Shaping an antibody to the strands and loops of a (2Fe-2S)-binding protein

The antibody Fv in this study covers two adjoining surfaces of a (2Fe-2S)-binding protein: a patch of strands with exposed greasy side chains, and a set of loops, some polar and some hydrophobic. No experiment stands behind what follows, since both the structures and the effects on binding are computed.

The target: MPHPVAKRSAVPPGTTLRVEVDGVEVLLCNVDGEIYAVEDLCTHDGGPLDQGELQGCRIMCPRHGALFDVTSGRALTLPAVVPLPTYEVRIEGDDIFVEV

The starting antibody: VH: QVQLVQSGAEVKKPGSSVKVSCKASGGSINDFQVSWVRQAPGQGLEWMGWIWPIFDVTNYAQKFQGRVIITADESSNTAYMELNSLKSEDTAVYYCAKSSNGLPDIPEEEYHGGLVIWGQGTMVTVSS VL: DIVLTQTPLSLPVSLGDQASISCRSSQSLVDDDGETYLHWYLQKPGQSPKLLIYKVSNRFSGVPDRFSGSGSGTDFTLKISRVEAEDLGVYFCSQPGTFLRITFGAGTKLELK

Predicted starting complex, target first:
Amino acid sequence: MPHPVAKRSAVPPGTTLRVEVDGVEVLLCNVDGEIYAVEDLCTHDGGPLDQGELQGCRIMCPRHGALFDVTSGRALTLPAVVPLPTYEVRIEGDDIFVEV
Amino acid sequence: QVQLVQSGAEVKKPGSSVKVSCKASGGSINDFQVSWVRQAPGQGLEWMGWIWPIFDVTNYAQKFQGRVIITADESSNTAYMELNSLKSEDTAVYYCAKSSNGLPDIPEEEYHGGLVIWGQGTMVTVSS
Amino acid sequence: DIVLTQTPLSLPVSLGDQASISCRSSQSLVDDDGETYLHWYLQKPGQSPKLLIYKVSNRFSGVPDRFSGSGSGTDFTLKISRVEAEDLGVYFCSQPGTFLRITFGAGTKLELK
């Protein structure tokens, strides 16, 4: 159960990485050295976010261009209005752990 | 009512860069999405990209990826489009335009993605 | 990318004529919300483009009722019931992508015979 989901070095600043944690698709997002975890699911249309571009703390849905703040899950632009689920992240050395 | 006023015409040499400004009045540039569209002489319209100034998030047409930089400055209420490595084919009128796209906390406008307010255009001529 | 094909590319008319311009999309423009996102712009000589019709058939503010839009799925038509001199210019159909990427048709020039 207490397995790392990814290496911190596998998620350089400004990038994302999709991982599966206990049946949940999670998107790891590196915002200026800090790792955040959100559900890899656009709340507007149900599509995955992992093909979307991360710009600062904003992830853009690749289908409708809706923006979300990955630090809080907040929906920032229409058509999205429902926030993303977020998950707690713990870093130990180069190991990333996520609580789902 | 929002108005968009663009910088004046420019003549550039191949290989150089141009930066066109688009100043908003009658509203904050942070309240809407700004698109850039160009039109070569006698040709149709070609979308280049957009910016959400409030979030500093951009999206570029694939053709311009790597050559175009769209920015905005809240303090001057101005958006900018910079096009690098200019070629003669980049000779065009460049327009900025406000999109009818929505923010959650600015309700009541039907949003449809249409370009509802256009700047007057900026002619950029690239010649040797 | 979604390709929009306009016909005709040039449409010579006399004032008072009815005019009809076609736009065909390479894919359905019906979005997940059931709405169809196809817009029309008019660019008069020497001017910036202006939004004319949004979402197939909705006239933008200030657009006279002689302009009407119709169509579904991939085939769309703009009609002008009685052409006036102020209607001359180039008409572009456009789709906003799913608000992500915008494309335009090549344009139809409405001009006097």

H: and L: mark the antibody's heavy and light chains, each numbered sequentially, and residues without a prefix belong to the target. At the outset, CDR-H2 lies across Q55, R58, M60 and L67 on the strands. CDR-H3 follows the loop from L76 to P79, while the light chain meets R63 and H64. Each variant is built on and compared with the best design so far, called the template.

1. A basic question first: what does H:G102T + L:D31Y do to predicted affinity? It reduces it sharply. In the template, H:G102 makes a backbone hydrogen bond with L78, and L:D31 hydrogen bonds to H64. Larger side chains may crowd either spot, but the variant cannot be placed reliably on the target, so the cause stays open.

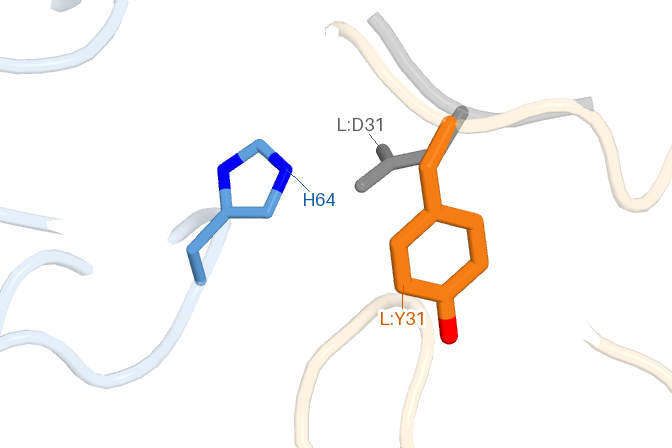
L:D31Y near H64, laid onto the template's pose, with the old side chain gray, the new one orange and the target blue. Each close-up shows one of several predicted models, with close polar atoms joined by dashes; the discussion ignores those that don't recur across predictions.

2. Is H:D56N + H:Y111R predicted to bind worse? Yes, worse. Position H:56 only grazes Q55 either way. In CDR-H3, the tyrosine rests on L78 and P79, whereas arginine keeps only L78. A charged group is plausibly a poor match for that nonpolar pair.

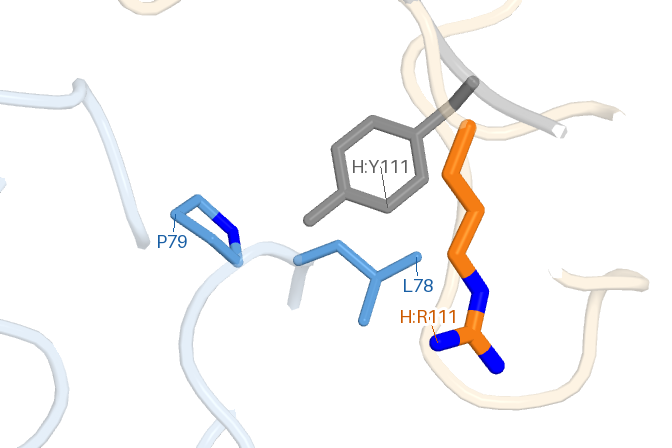
H:Y111R beside L78 and P79.

3. Tighter or looser binding after H:Y111D + L:D32A? Looser, by prediction. Aspartate at H:111 also keeps L78 and loses P79. Alanine at L:32 removes a like charge beside D45 and rests against it, but gives up the salt bridge to R63. L:T98 loses its hydrogen bond to the R63 backbone too, so several losses could contribute.

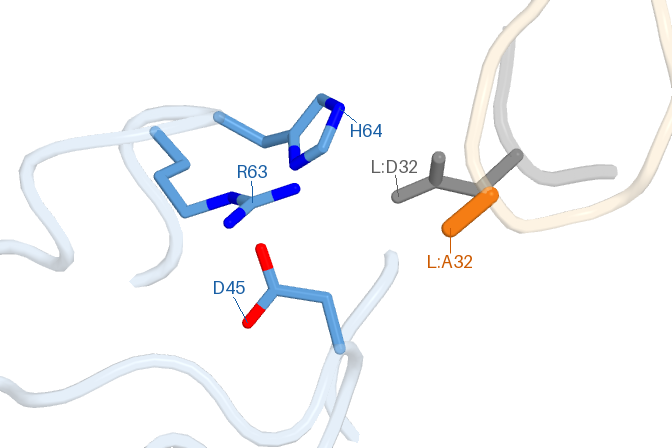
L:D32A with D45, R63 and H64.

4. Can L:F99H + L:L100F be regarded as beneficial? No, it is predicted to be detrimental. The histidine in CDR-L3, replacing a ring that skims H64, gains a backbone hydrogen bond with R63, but L:T98 loses its own. Phenylalanine brushes only P62 and R63, where leucine also brushes M60, C61 and G65, suggesting a poorer fit to this turn.

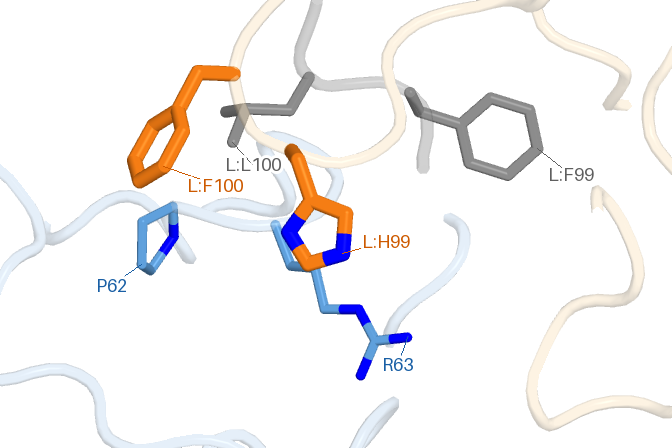
L:L100F and L:F99H near P62 and R63, with the old binder laid onto the new pose.

5. If H:D56P + L:D31G + L:D32P were the only difference, would predicted binding stay the same? No, it would fall steeply. The replacements remove the aspartates that meet H64 and R63, along with one at the fringe of Q55. Two prolines and a glycine could also reshape the loops, though no trustworthy complex emerges to show it.

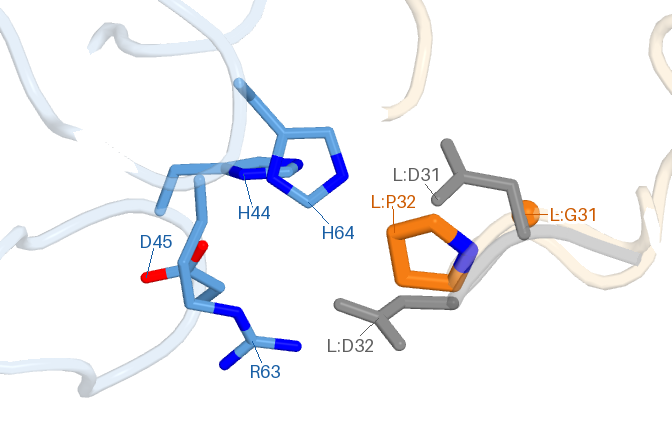
L:D32P and L:D31G laid onto the template's pose near H44, D45, R63 and H64.

6. What does H:F55Q + H:D56I + H:Y111M do to predicted affinity? It lowers it greatly. H:F55 lies against R58, L67, L76 and T77. Glutamine hydrogen bonds to R58 and keeps both leucines but loses T77, probably a poor trade for a broad ring. Isoleucine still only grazes Q55, methionine has no lasting contact, and L:T98 lets go of R63 and H64.

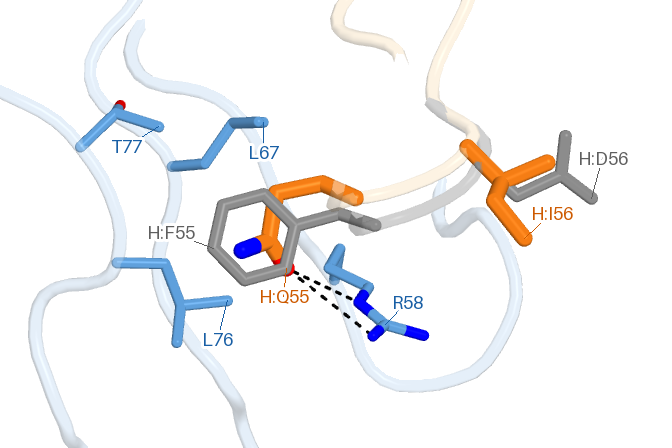
H:F55Q and H:D56I with R58, L67, L76 and T77.

7. Is H:P104V + H:Y111S going to bind worse? No, it is predicted to bind better, and it becomes the template. Valine keeps proline's contacts with L76 and T77, adds A75, and forms a backbone hydrogen bond with L76. Proline has no amide hydrogen to donate, which may explain the new bond. Serine only brushes L78, so the tyrosine's packing is dispensable here, although neither replacement is tested alone.

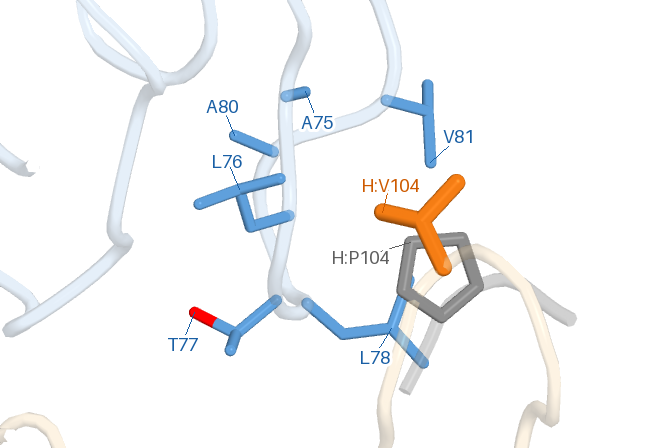
H:P104V alongside A75, L76, T77 and L78.

8. Tighter or looser after H:V57I + H:L103Y + L:F99W? Much looser, the prediction says. Isoleucine keeps Q55 and L67 but loses R58. Tyrosine settles on T77, which leucine only skims, and tryptophan holds P79 as phenylalanine does. Meanwhile H:F55 loses T77 and H:T58 loses its backbone bond to Q55, hinting that the added bulk unseats CDR-H2.

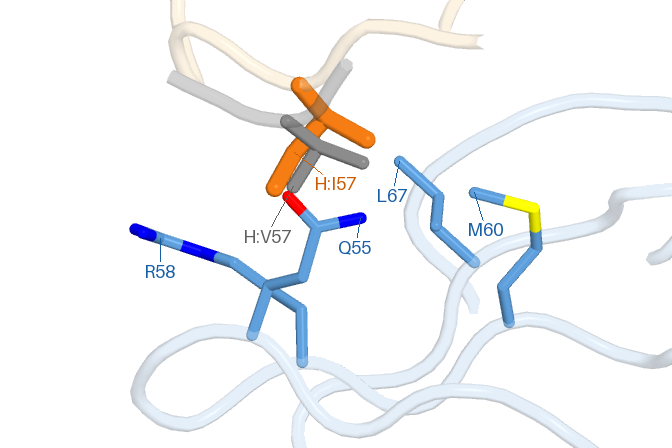
H:V57I among Q55, R58, M60 and L67.

9. Is H:V57Y + H:T58R + H:I106N beneficial for engaging the target? Yes, by prediction, and all three carry forward. Tyrosine retains valine's contacts with Q55, R58 and L67, extends over I59 and M60, and hydrogen bonds to the E53 backbone. A ring with a polar tip seems well suited to these strands. H:R58 keeps the backbone bond to Q55, and H:106 stays off the target. H:F55 gains a backbone bond to R58, while L:D32 loses its salt bridge and L:L100 its contact with G65.

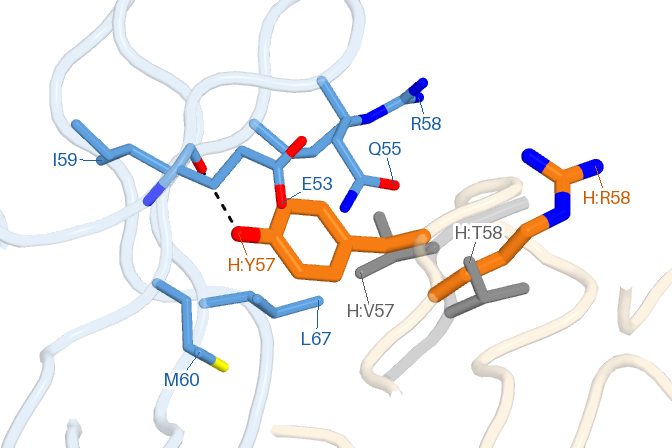
H:V57Y and H:T58R with E53, Q55, R58, I59, M60 and L67.

10. Would predicted binding stay the same with H:D56S + H:P107S + L:D32E? No, it would decrease. The longer glutamate restores the R63 salt bridge and hydrogen bonds to H64, but it also presses against the like-charged D45, and L:D31 stops packing on H64. The serines merely skim Q55 and L78. Repulsion or a floppier CDR-H3 might outweigh the gains, but the contacts don't settle it.

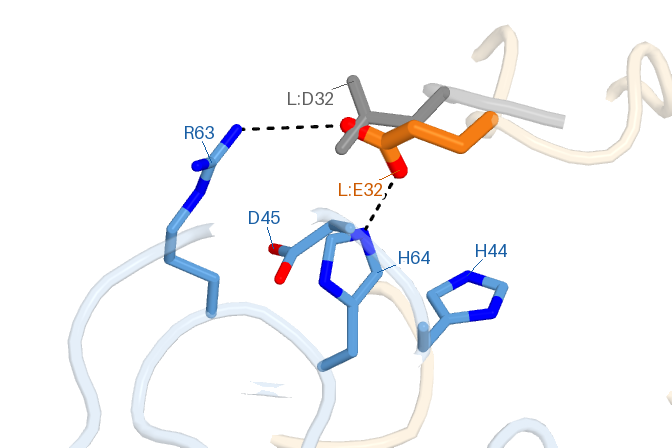
L:D32E among H44, D45, R63 and H64.

11. What does H:Y57S + H:R58G do to predicted affinity? It cuts it severely, and no dependable binding geometry is found. Serine is too short to reproduce the tyrosine's reach from E53 to L67, and glycine may loosen the backbone that bonds to Q55.

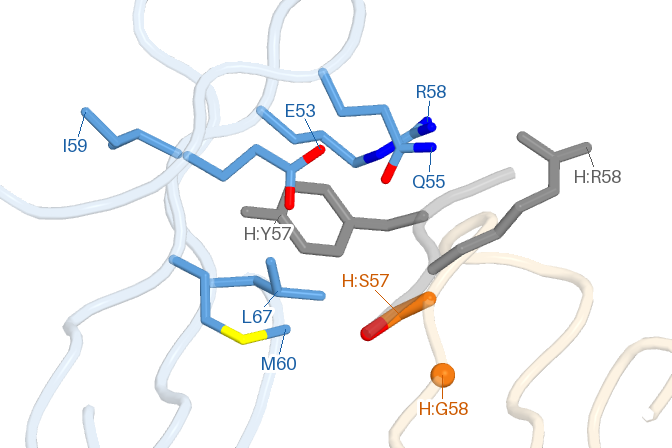
H:Y57S and H:R58G near E53, Q55, R58, I59, M60 and L67.

12. Is H:F55N + H:Y57T + L:T98Y expected to bind worse? Yes, far worse. Asparagine holds R58 but abandons L67, L76 and T77. Threonine hydrogen bonds to R58 and packs only on L67. L:Y98 keeps H64 without the bond to R63. The L:D32 salt bridge returns, yet it apparently cannot make up for two missing rings in CDR-H2.

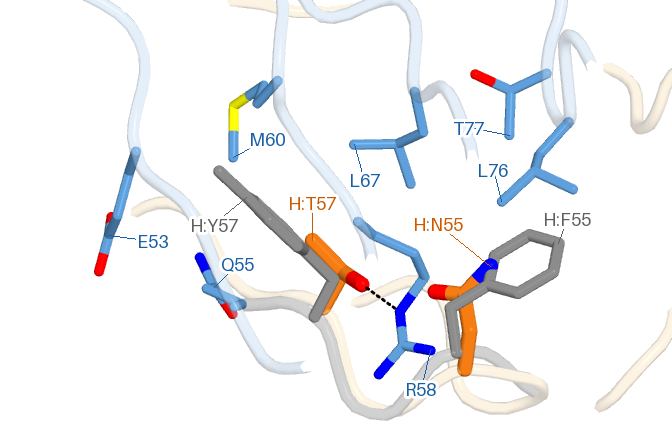
H:Y57T and H:F55N with E53, Q55, R58, M60, L67, L76 and T77.

13. Tighter or looser after H:Y57L + H:R58S? Far looser in the prediction, with no convincing placement on the target. Leucine is hydrophobic but lacks the flat ring and the hydroxyl that can reach the E53 backbone. That may be the trouble, though the arginine beside it goes at the same time.

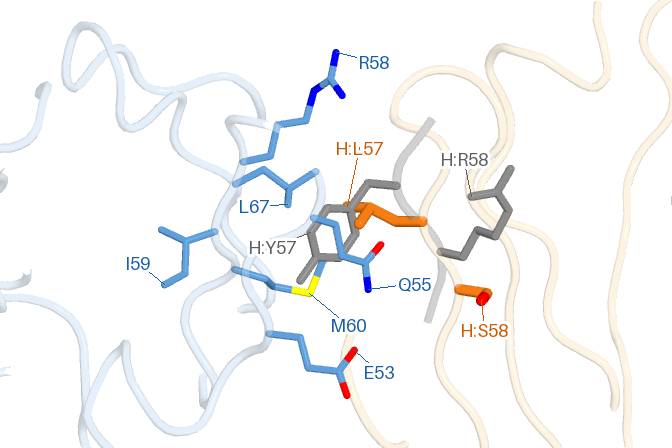
H:Y57L and H:R58S near E53, Q55, R58, I59, M60 and L67.

14. Can H:V116T + L:Y37L + L:T98W be counted as beneficial? Yes, it is predicted to help, and this variant is now the template. Tryptophan gives up threonine's bond to the R63 backbone but spans H64 and P79, plausibly bridging two target loops. L:F99 shifts from P79 to L78, L:L100 gains P62 and R63, and L:D31 leaves H64. Neither H:116 nor L:37 makes lasting contact before or after, so any effect from them is probably indirect.

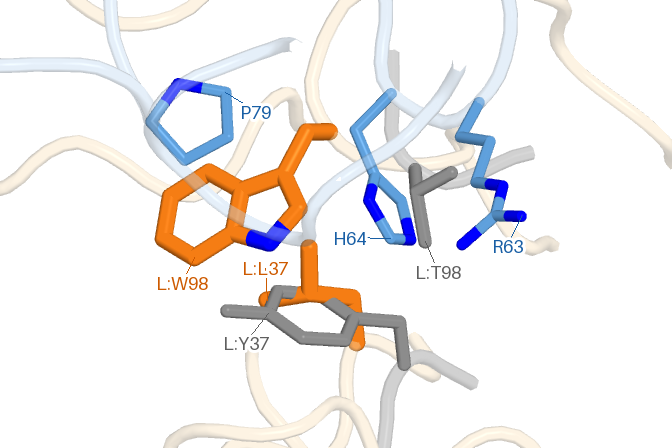
L:T98W and L:Y37L with R63, H64 and P79.

15. With H:Y57V + L:F99M + L:L100P as the only difference, would predicted binding hold steady? No, it would drop. Valine loses the tyrosine's packing on I59 and M60 and its hydrogen bonds to the E53 and M60 backbones. Methionine trades L78 for a backbone bond with R63, and L:W98 loses P79. Proline keeps all of leucine's partners, so the other two replacements are likelier causes.

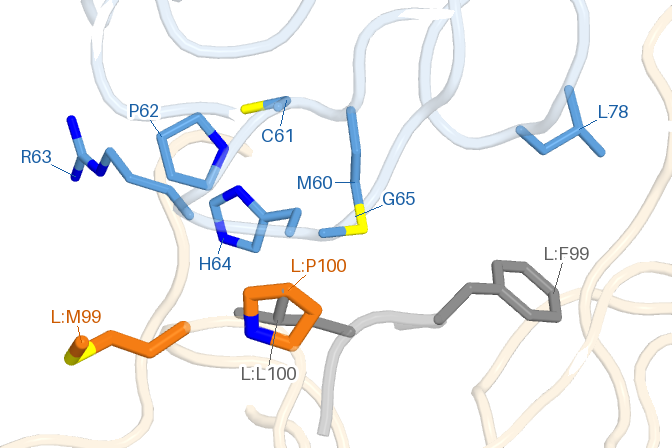
L:L100P and L:F99M beside the M60 to G65 stretch and L78.

16. What does H:F55Q + H:R58Y + H:L103Y do to predicted affinity? It reduces it drastically, leaving the complex too uncertain to read. The ring against L67, L76 and T77 is removed, and tyrosines appear beside Q55 and the L76 loop. Both H:F55Q and H:L103Y occur in earlier variants that fare badly, always in company.

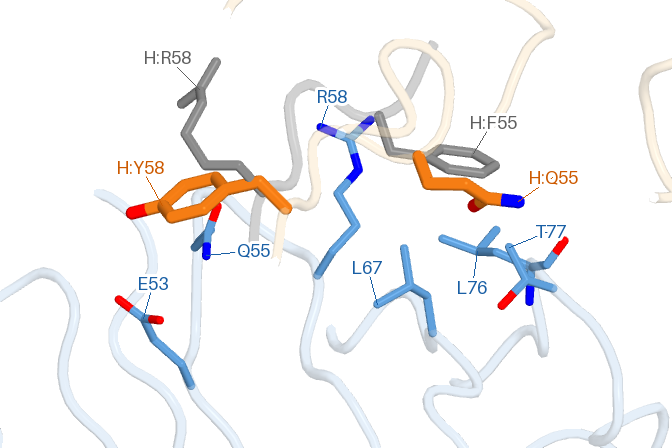
H:F55Q and H:R58Y laid onto the template's pose near E53, Q55, R58, L67, L76 and T77.

17. Is H:F55L + H:N101D predicted to bind worse? Yes, worse. Leucine keeps the backbone bond to R58 but packs only on L76, losing R58, L67 and T77. H:101 in CDR-H3 has no stable contact either way. The likely lesson is that H:55 needs a ring's breadth as well as its hydrophobicity.

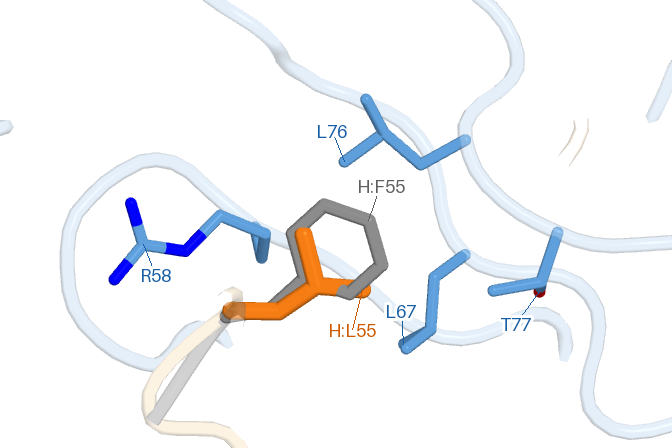
H:F55L with R58, L67, L76 and T77.

The best design overall is variant 14, which also carries the replacements from variants 7 and 9. It is predicted to bind far better than the starting antibody, with a confidently modelled interface.

Its sequence: VH: QVQLVQSGAEVKKPGSSVKVSCKASGGSINDFQVSWVRQAPGQGLEWMGWIWPIFDYRNYAQKFQGRVIITADESSNTAYMELNSLKSEDTAVYYCAKSSNGLVDNPEEESHGGLTIWGQGTMVTVSS VL: DIVLTQTPLSLPVSLGDQASISCRSSQSLVDDDGETLLHWYLQKPGQSPKLLIYKVSNRFSGVPDRFSGSGSGTDFTLKISRVEAEDLGVYFCSQPGWFLRITFGAGTKLELK

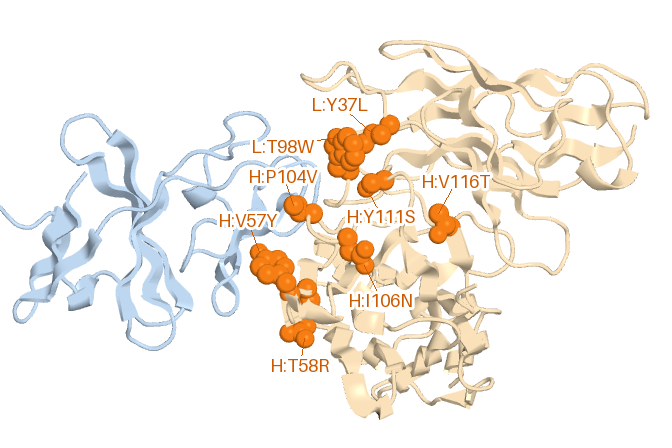
The whole final complex, with the target pale blue, the binder pale orange and side chains that differ from the start shown as orange spheres.

So what does this target want? On its strands, the predictions favor aromatic coverage from CDR-H2: H:W50 on M60, H:W52 on L67 and T77, H:F55 reaching from R58 to T77, and H:Y57 spanning Q55 to L67 with hydrogen bonds to the target's backbone. The first two are never varied. Along the A75 to L78 loop, they favor compact residues that pair backbone to backbone, H:G102 and H:V104. On the light chain, they favor hydrophobic packing, with L:W98 across H64 and P79, L:F99 on L78, and L:L100 along M60 to G65.

The predictions disfavor smaller or nonaromatic residues at H:55 and H:57, and variants with tyrosine at H:103 or a charge at H:111 also fare poorly. Pursuing the R63 salt bridge from L:32, with the acidic D45 close by, brings no predicted gain in these variants. Because replacements always arrive together, these preferences remain inferences from combinations.